# Substitutions in a minibinder against a YlbF family regulator

The target was a YlbF family regulator from Eubacteriales. Its binding site was largely helical, with adjoining loops, and mixed nonpolar patches with polar and charged side chains.

Target sequence: MRQVINESKQLNEHIRASEEYRTYLRTKQALLENEELSRHLQEFRAKNYELQNRQGVNPYDEMIELTREYDELLHNSVVSDFLQAEQQICKLLQRVFDSIAEGLEFDYINE

Starting binder, 64 residues in four helices: SISARMASKASPSAKEFAELYIEKRRSGKVSAEDVDRIYLNYLAGLRPEEQILFFFYLDLKRKQ

Predicted starting complex, target first:
């Protein structure tokens, strides 16, 4: 147990040192320093979240329309850099979690 | 599997979007660049934890 936990802490250190995480922090800082861009992005995210939570709505068509409405914001380099960096660190984390879980077999006792 | 359980936690709308993305990417009827742009902008509206669940679901469906 102790060795496994120590190795997981080393993995966390490697993730924090990764280009993906460092780019995320750098782009987030640049975005937060621009209050107008930060406000616009938060507005877009709130509308996007509302679309995704409506029953019976095909999100693809509505997402196209929302993306068009916010086209200038989403093409802004500060915003675009942040969104791409965020997606990359999330993808890295998903791959790390998948790798940690690979091959672990858990059976339901009730079966 | 644990990965399948994580994938199952993606929202219904996220699952629909992931399957539509796979279909449109495979069909070739729309340029790959246009499909990938919509995909990136869709993810832009998700919280990080929701993006992670989306990636679990997407990977599961690609393997099928």
């Amino acid at each position: 147990m102790r060795q496994v936990i120590n190795e997981s802490k080393q993995l966390n250190e490697h993730i924090r040192a990764s280009e993906e995480y460092r780019t995320y922090l750098r782009t987030k800082q640049a975005l937060l320093e621009n209050e107008e861009l930060s406000r616009h992005l938060q507005e877009f995210r709130a509308k996007n979240y509302e679309l995704q939570n409506r029953q019976g709505v095909n999100p693809y068509d509505e997402m196209i329309e929302l993306t068009r409405e916010y086209d200038e914001l989403l093409h802004n380099s500060v915003v675009s850099d942040f969104l791409q960096a965020e997606q990359q660190i999330c993808k890295l984390l998903q791959r790390v979690f998948d790798s940690i879980a690979e091959g672990l077999e858990f059976d339901y006792i009730n079966e | 599997s644990i990965s399948a359980r994580m994938a199952s936690k993606a929202s219904p709308s996220a699952k629909e979007f992931a399957e539509l993305y796979i279909e449109k990417r495979r069909s070739g009827k729309v340029s790959a660049e246009d499909v990938d742009r919509i995909y990136l902008n869709y993810l832009a509206g998700l919280r990080p934890e929701e993006q992670i669940l989306f990636f679990f679901y997407l990977d599961l469906k690609r393997k099928q």

Every structure and binding effect described here was a computational prediction, not a measurement. Each candidate was built from, and compared with, the current lead, initially the starting binder. All substitutions were in the binder.

## Q51E and F56Y

In binder helix 4, Gln51 hydrogen-bonded to target Glu86 and touched Cys90, while binder Phe56 lay against target Gln94, Phe97 and Asp98. Together, Q51E and F56Y appeared to impair predicted binding severely. The candidate could not be placed reliably on the target. Repulsion between the new glutamate and target Glu86 was one possible cause.

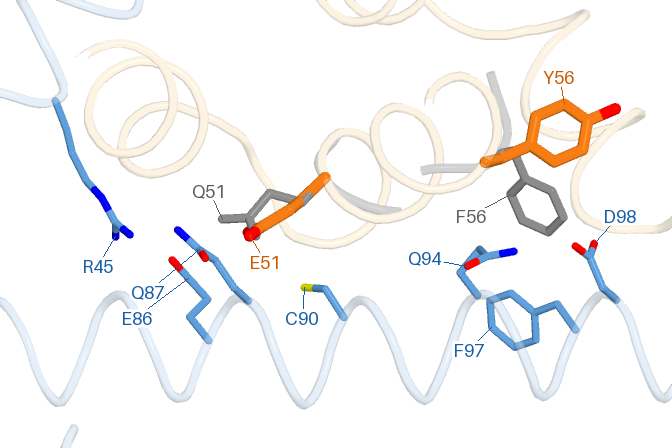
Q51E and F56Y near target Glu86 and Phe97, with old side chains gray, new ones orange and target residues blue. Here and below, any dashes link polar atoms that lie close in one sampled model; the description keeps to bonds found in a majority of the models.

## I2D and F56V

Binder Ile2, in helix 1, contacted target Ala101 and Phe106, and binder Phe56 covered the patch around target Phe97. When I2D and F56V were introduced, modelled binding declined sharply. No dependable complex emerged, perhaps because a charge and a smaller side chain both reduced nonpolar packing.

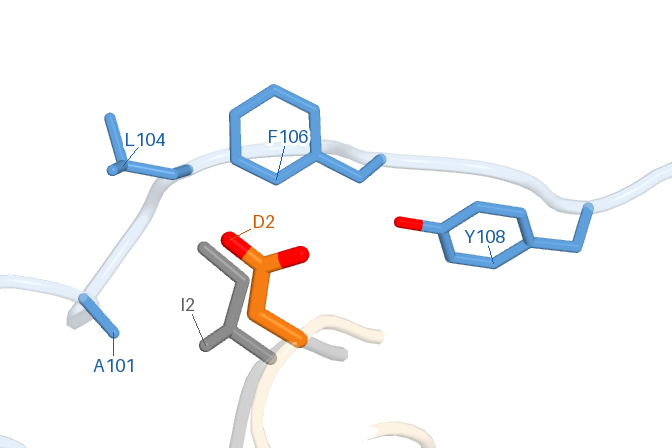
I2D beside target Ala101 and Phe106.

## F17L and K63R

Binder Phe17, in helix 2, rested on target Tyr60, whereas binder Lys63, in helix 4, had no consistent partner. The computed result for F17L with K63R was a probable large loss in affinity. The binding geometry became uncertain. Lost aromatic packing may have mattered, although neither substitution was tested alone.

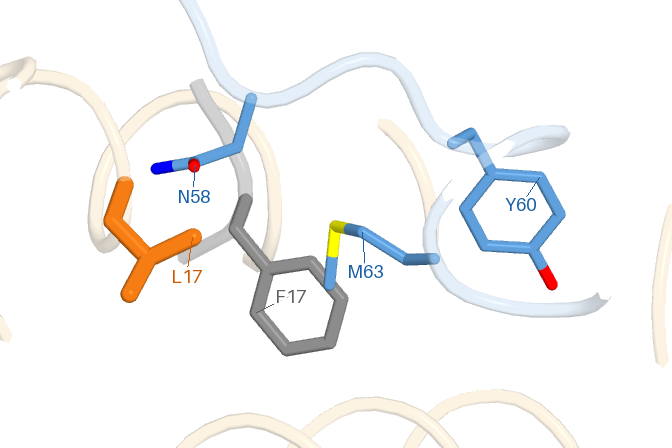
F17L near target Tyr60 and Met63.

## K24Q, L43I and D59K

Binder Lys24 (helix 2) touched target Tyr60, binder Leu43 (helix 3) touched target Gln87, and binder Asp59 (helix 4) hydrogen-bonded to target Gln94. K24Q, L43I and D59K were expected to lower affinity. The isoleucine kept its contact, the glutamine only grazed Tyr60, and the lysine exchanged the hydrogen bond for a salt bridge to target Asp98. That charge pair apparently did not offset the losses.

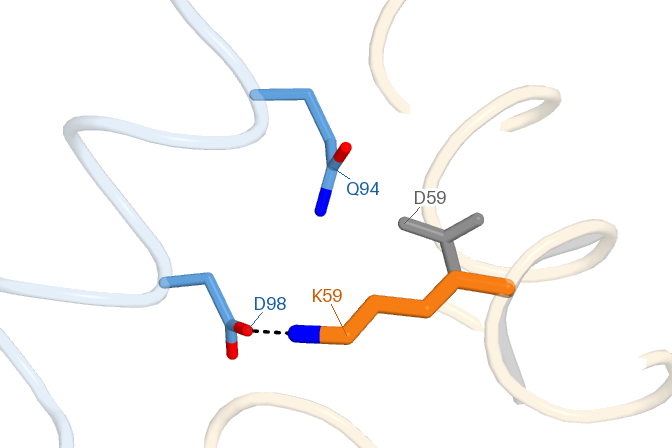
D59K with target Gln94 and Asp98.

## F55Y and D59P

In binder helix 4, Phe55 contacted target Cys90, Lys91 and Gln94, the last also bonded to binder Asp59. F55Y with D59P appeared to weaken predicted binding greatly. No reliable bound arrangement was found. Proline, which lacks a backbone amide hydrogen, may have disrupted the helix, or the tyrosine hydroxyl may have fitted poorly.

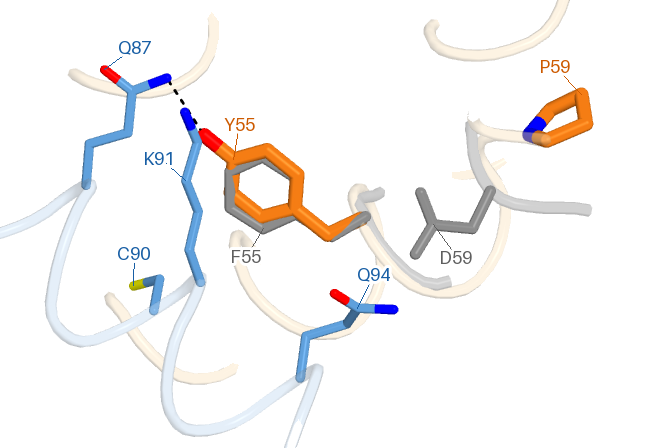
F55Y and D59P near target Cys90, Lys91 and Gln94.

## A44E

Binder Ala44, in helix 3, touched target Leu83 and made a backbone hydrogen bond to target Arg45. When A44E was introduced, predicted binding held steady, and the substitution was not kept. The glutamate formed a salt bridge with Arg45 and reached target Phe44, but sat near target Glu86, which lost its bond to binder Gln51. Gains and penalties plausibly cancelled.

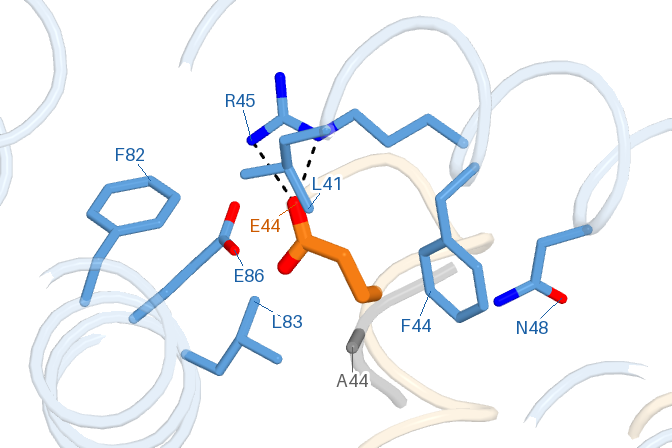
A44E among target Phe44, Arg45, Leu83 and Glu86.

## I2V

Binder Ile2, in helix 1, spanned target Ala101 and Phe106. The prediction for I2V was probably no real difference, so the current lead stood. Valine retained only the Ala101 contact, suggesting that reaching Phe106 from this position was dispensable.

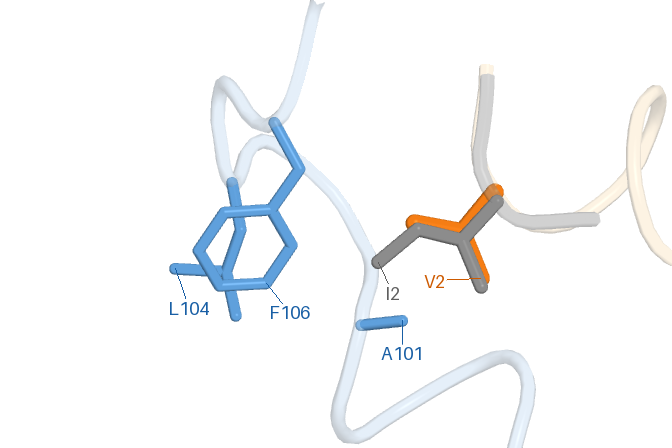
I2V beside target Ala101, Leu104 and Phe106.

## S13N

Binder Ser13, in helix 2, touched target Gln52 and hydrogen-bonded to its backbone. S13N was expected to raise affinity, and this candidate became the current lead. Asparagine preserved both interactions. Elsewhere, binder Tyr42 gained a backbone hydrogen bond to target Gln52, while binder Gln51 lost its bond to target Glu86. Better seating around Gln52 was possible, but the asparagine's own contacts did not explain the gain.

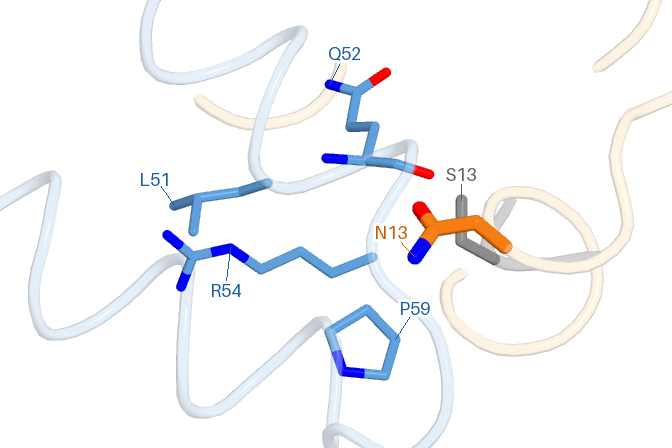
S13N near target Gln52 and Arg54.

## R5L, I52Q and F56V

Binder Arg5, in helix 1, formed salt bridges with target Asp107 and Glu111. In helix 4, binder Ile52 nestled against target Cys90, Leu93, Gln94 and Phe97, sharing the last two with binder Phe56. Modelling of R5L, I52Q and F56V indicated a probable steep loss in affinity. The interface could not be defined with confidence, possibly because charge pairing and hydrophobic bulk were removed together.

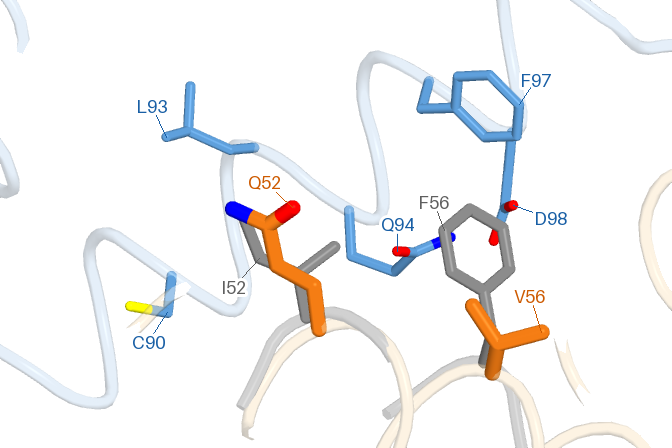
I52Q and F56V facing target Leu93, Gln94 and Phe97.

## K24Y

Binder Lys24, in helix 2, leaned on target Tyr60. K24Y was expected to leave affinity intact and was not carried forward. The new ring also met Tyr60, and binder Asn13 and Phe55 gained contacts with target Arg54 and Gln87, respectively. Lysine's aliphatic stem may already have supplied adequate packing.

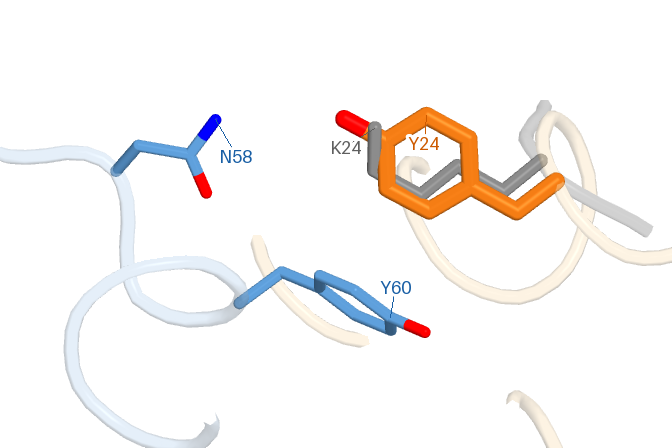
K24Y beside target Asn58 and Tyr60.

## R37A, Q51Y and F56K

Binder Arg37, in helix 3, formed a salt bridge with target Asp71 and a hydrogen bond with His75. Binder Gln51 and Phe56, in helix 4, met the target around Cys90 and Phe97, respectively. R37A, Q51Y and F56K appeared to damage computed binding heavily. No trustworthy placement resulted. A charge against Phe97, crowding by tyrosine or the missing arginine could each have contributed.

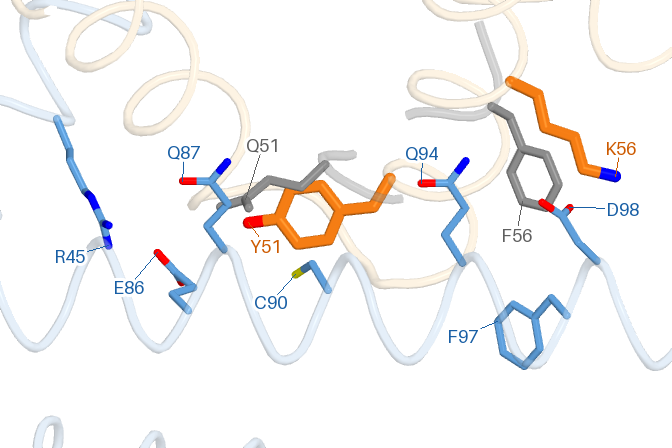
Q51Y and F56K near target Glu86, Cys90 and Phe97.

## S3I, I52Q and F55W

Binder Ser3, in helix 1, hydrogen-bonded to target Asp98, while binder Ile52 and Phe55, in helix 4, shared target Cys90 and Gln94. When S3I, I52Q and F55W were introduced, predicted binding fell markedly. The bound orientation was unresolved. Both candidates carrying I52Q fared this way, hinting at a need for nonpolar character there, although each included other substitutions.

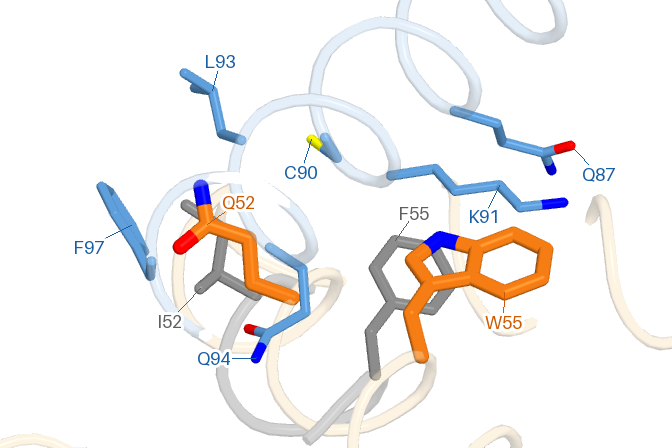
I52Q and F55W facing target Cys90, Lys91 and Leu93.

## L40M and N41S

In helix 3, binder Leu40 contacted target Gln87 through packing and a backbone hydrogen bond. Binder Asn41 hydrogen-bonded to target Asn48 and Thr67 and touched Leu74. The computed verdict on L40M with N41S was a probable gain in affinity, and both entered the current lead. Those hydrogen bonds persisted, methionine reached target Gln84, and serine packed against Thr67 instead of Leu74. Binder Gln51 also regained its bond to target Glu86. The pair may have improved the overall fit.

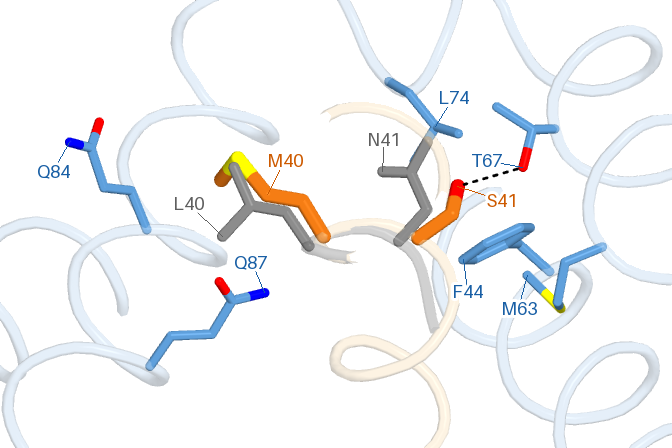
L40M and N41S near target Thr67, Leu74, Gln84 and Gln87.

## V35K and Q51M

Binder Val35, in helix 3, brushed target Tyr60, and binder Gln51, in helix 4, hydrogen-bonded to target Glu86. V35K with Q51M was expected to lower affinity. The lysine remained peripheral, while methionine lay against target Glu86, Gln87 and Cys90 without the hydrogen bond. A neutral polar side chain may have suited that site better, though the lysine's effect was not isolated.

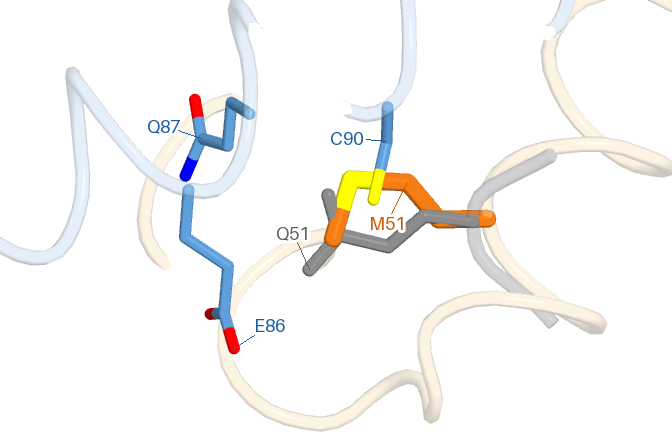
Q51M against target Glu86, Gln87 and Cys90.

## E33D, R37F and S41N

In helix 3, binder Glu33 had no lasting target contact, binder Arg37 paired with target Asp71, and binder Ser41 bonded to target Asn48 and Thr67. E33D, R37F and S41N appeared to have no effect on modelled binding and were set aside. The aspartate stayed unengaged, and asparagine kept serine's hydrogen bonds. Phenylalanine covered target Thr67, Leu74 and His75, perhaps compensating for losing the salt bridge and the bond from binder Asn13 to target Gln52.

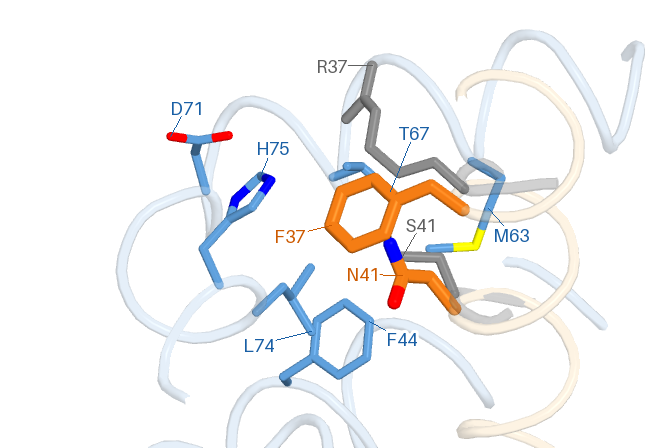
R37F and S41N near target Thr67, Asp71, Leu74 and His75.

## R5K, Y39L and M40K

Binder Arg5, in helix 1, hydrogen-bonded to the backbone of target Phe106. In helix 3, binder Tyr39 lacked a stable target partner, and binder Met40 touched target Gln84 and Gln87. When R5K, Y39L and M40K were introduced, predicted binding improved, and all three were retained.

Binder Lys40 kept the backbone bond to target Gln87, lay along Leu83 and Gln84, and hydrogen-bonded to the side chain and backbone of target Ser80. Binder Lys5 and Leu39 made little or no contact. Packing increased around target Tyr60 and Met63, although binder Arg37 lost its salt bridge. Lysine's long stem and polar tip at position 40 offered a plausible explanation, untested in isolation.

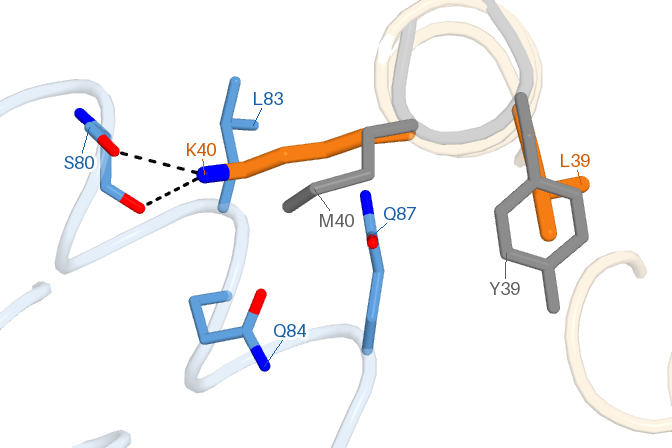
M40K and Y39L with target Ser80, Leu83, Gln84 and Gln87.

## E16Q, V35A and F56Y

Binder Glu16 (helix 2) and Val35 (helix 3) touched target Pro59 and Tyr60, respectively, and binder Phe56 (helix 4) met target Gln94, Phe97 and Asp98. The prediction for E16Q, V35A and F56Y was probably no real difference, leaving the current lead unchanged. Glutamine kept the Pro59 contact, while alanine scarcely reached Tyr60. Tyrosine gave up Phe97 but hydrogen-bonded to the Asp98 backbone. Its tolerance here suggested that Q51E drove the first candidate's loss, although the backgrounds differed.

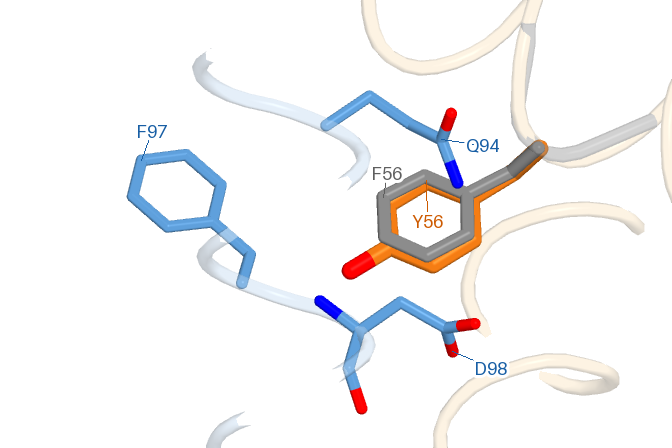
F56Y beside target Gln94, Phe97 and Asp98.

## The design with R5K, S13N, Y39L, L40K and N41S

The best design carried these five substitutions and was predicted to bind far better than the starting binder, with a confidently modelled interface.

Final sequence: SISAKMASKASPNAKEFAELYIEKRRSGKVSAEDVDRILKSYLAGLRPEEQILFFFYLDLKRKQ

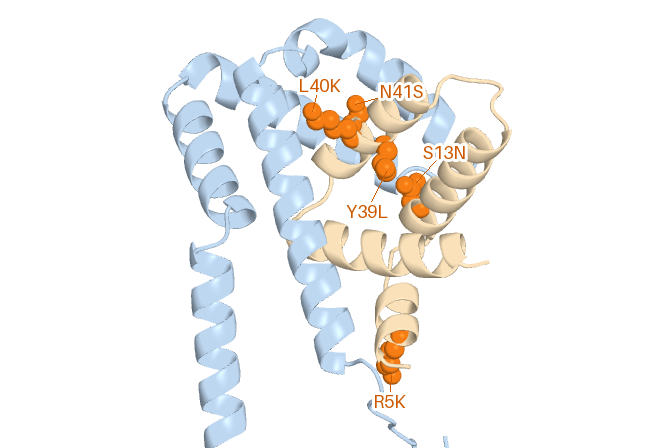
The final complex, with the target pale blue, the binder pale orange and side chains differing from the start as orange spheres.

## What the predictions favored

The predictions favored a hydrophobic face on binder helix 4, with Ile52, Phe55 and an aromatic residue at position 56 covering the target helix from Cys90 to Asp98. Binder Gln51 and Asp59 flanked it with hydrogen bonds. Binder Phe17, Leu20 and Ile38 formed another nonpolar cluster around target Tyr60.

Predicted gains accompanied hydrogen-bonding side chains: binder Asn13 near target Gln52, binder Lys40 reaching target Ser80, and binder Ser41 beside target Thr67. Only S13N was tested alone, and asparagine also served at position 41. Binder positions 2, 24 and 44 accepted valine, tyrosine and glutamate, respectively, without benefit.

Subject to the ambiguity of combined substitutions, the predictions argued against replacing binder Gln51 or Phe17, placing a charge at position 2, making position 52 polar, shrinking or charging position 56, and putting proline in helix 4.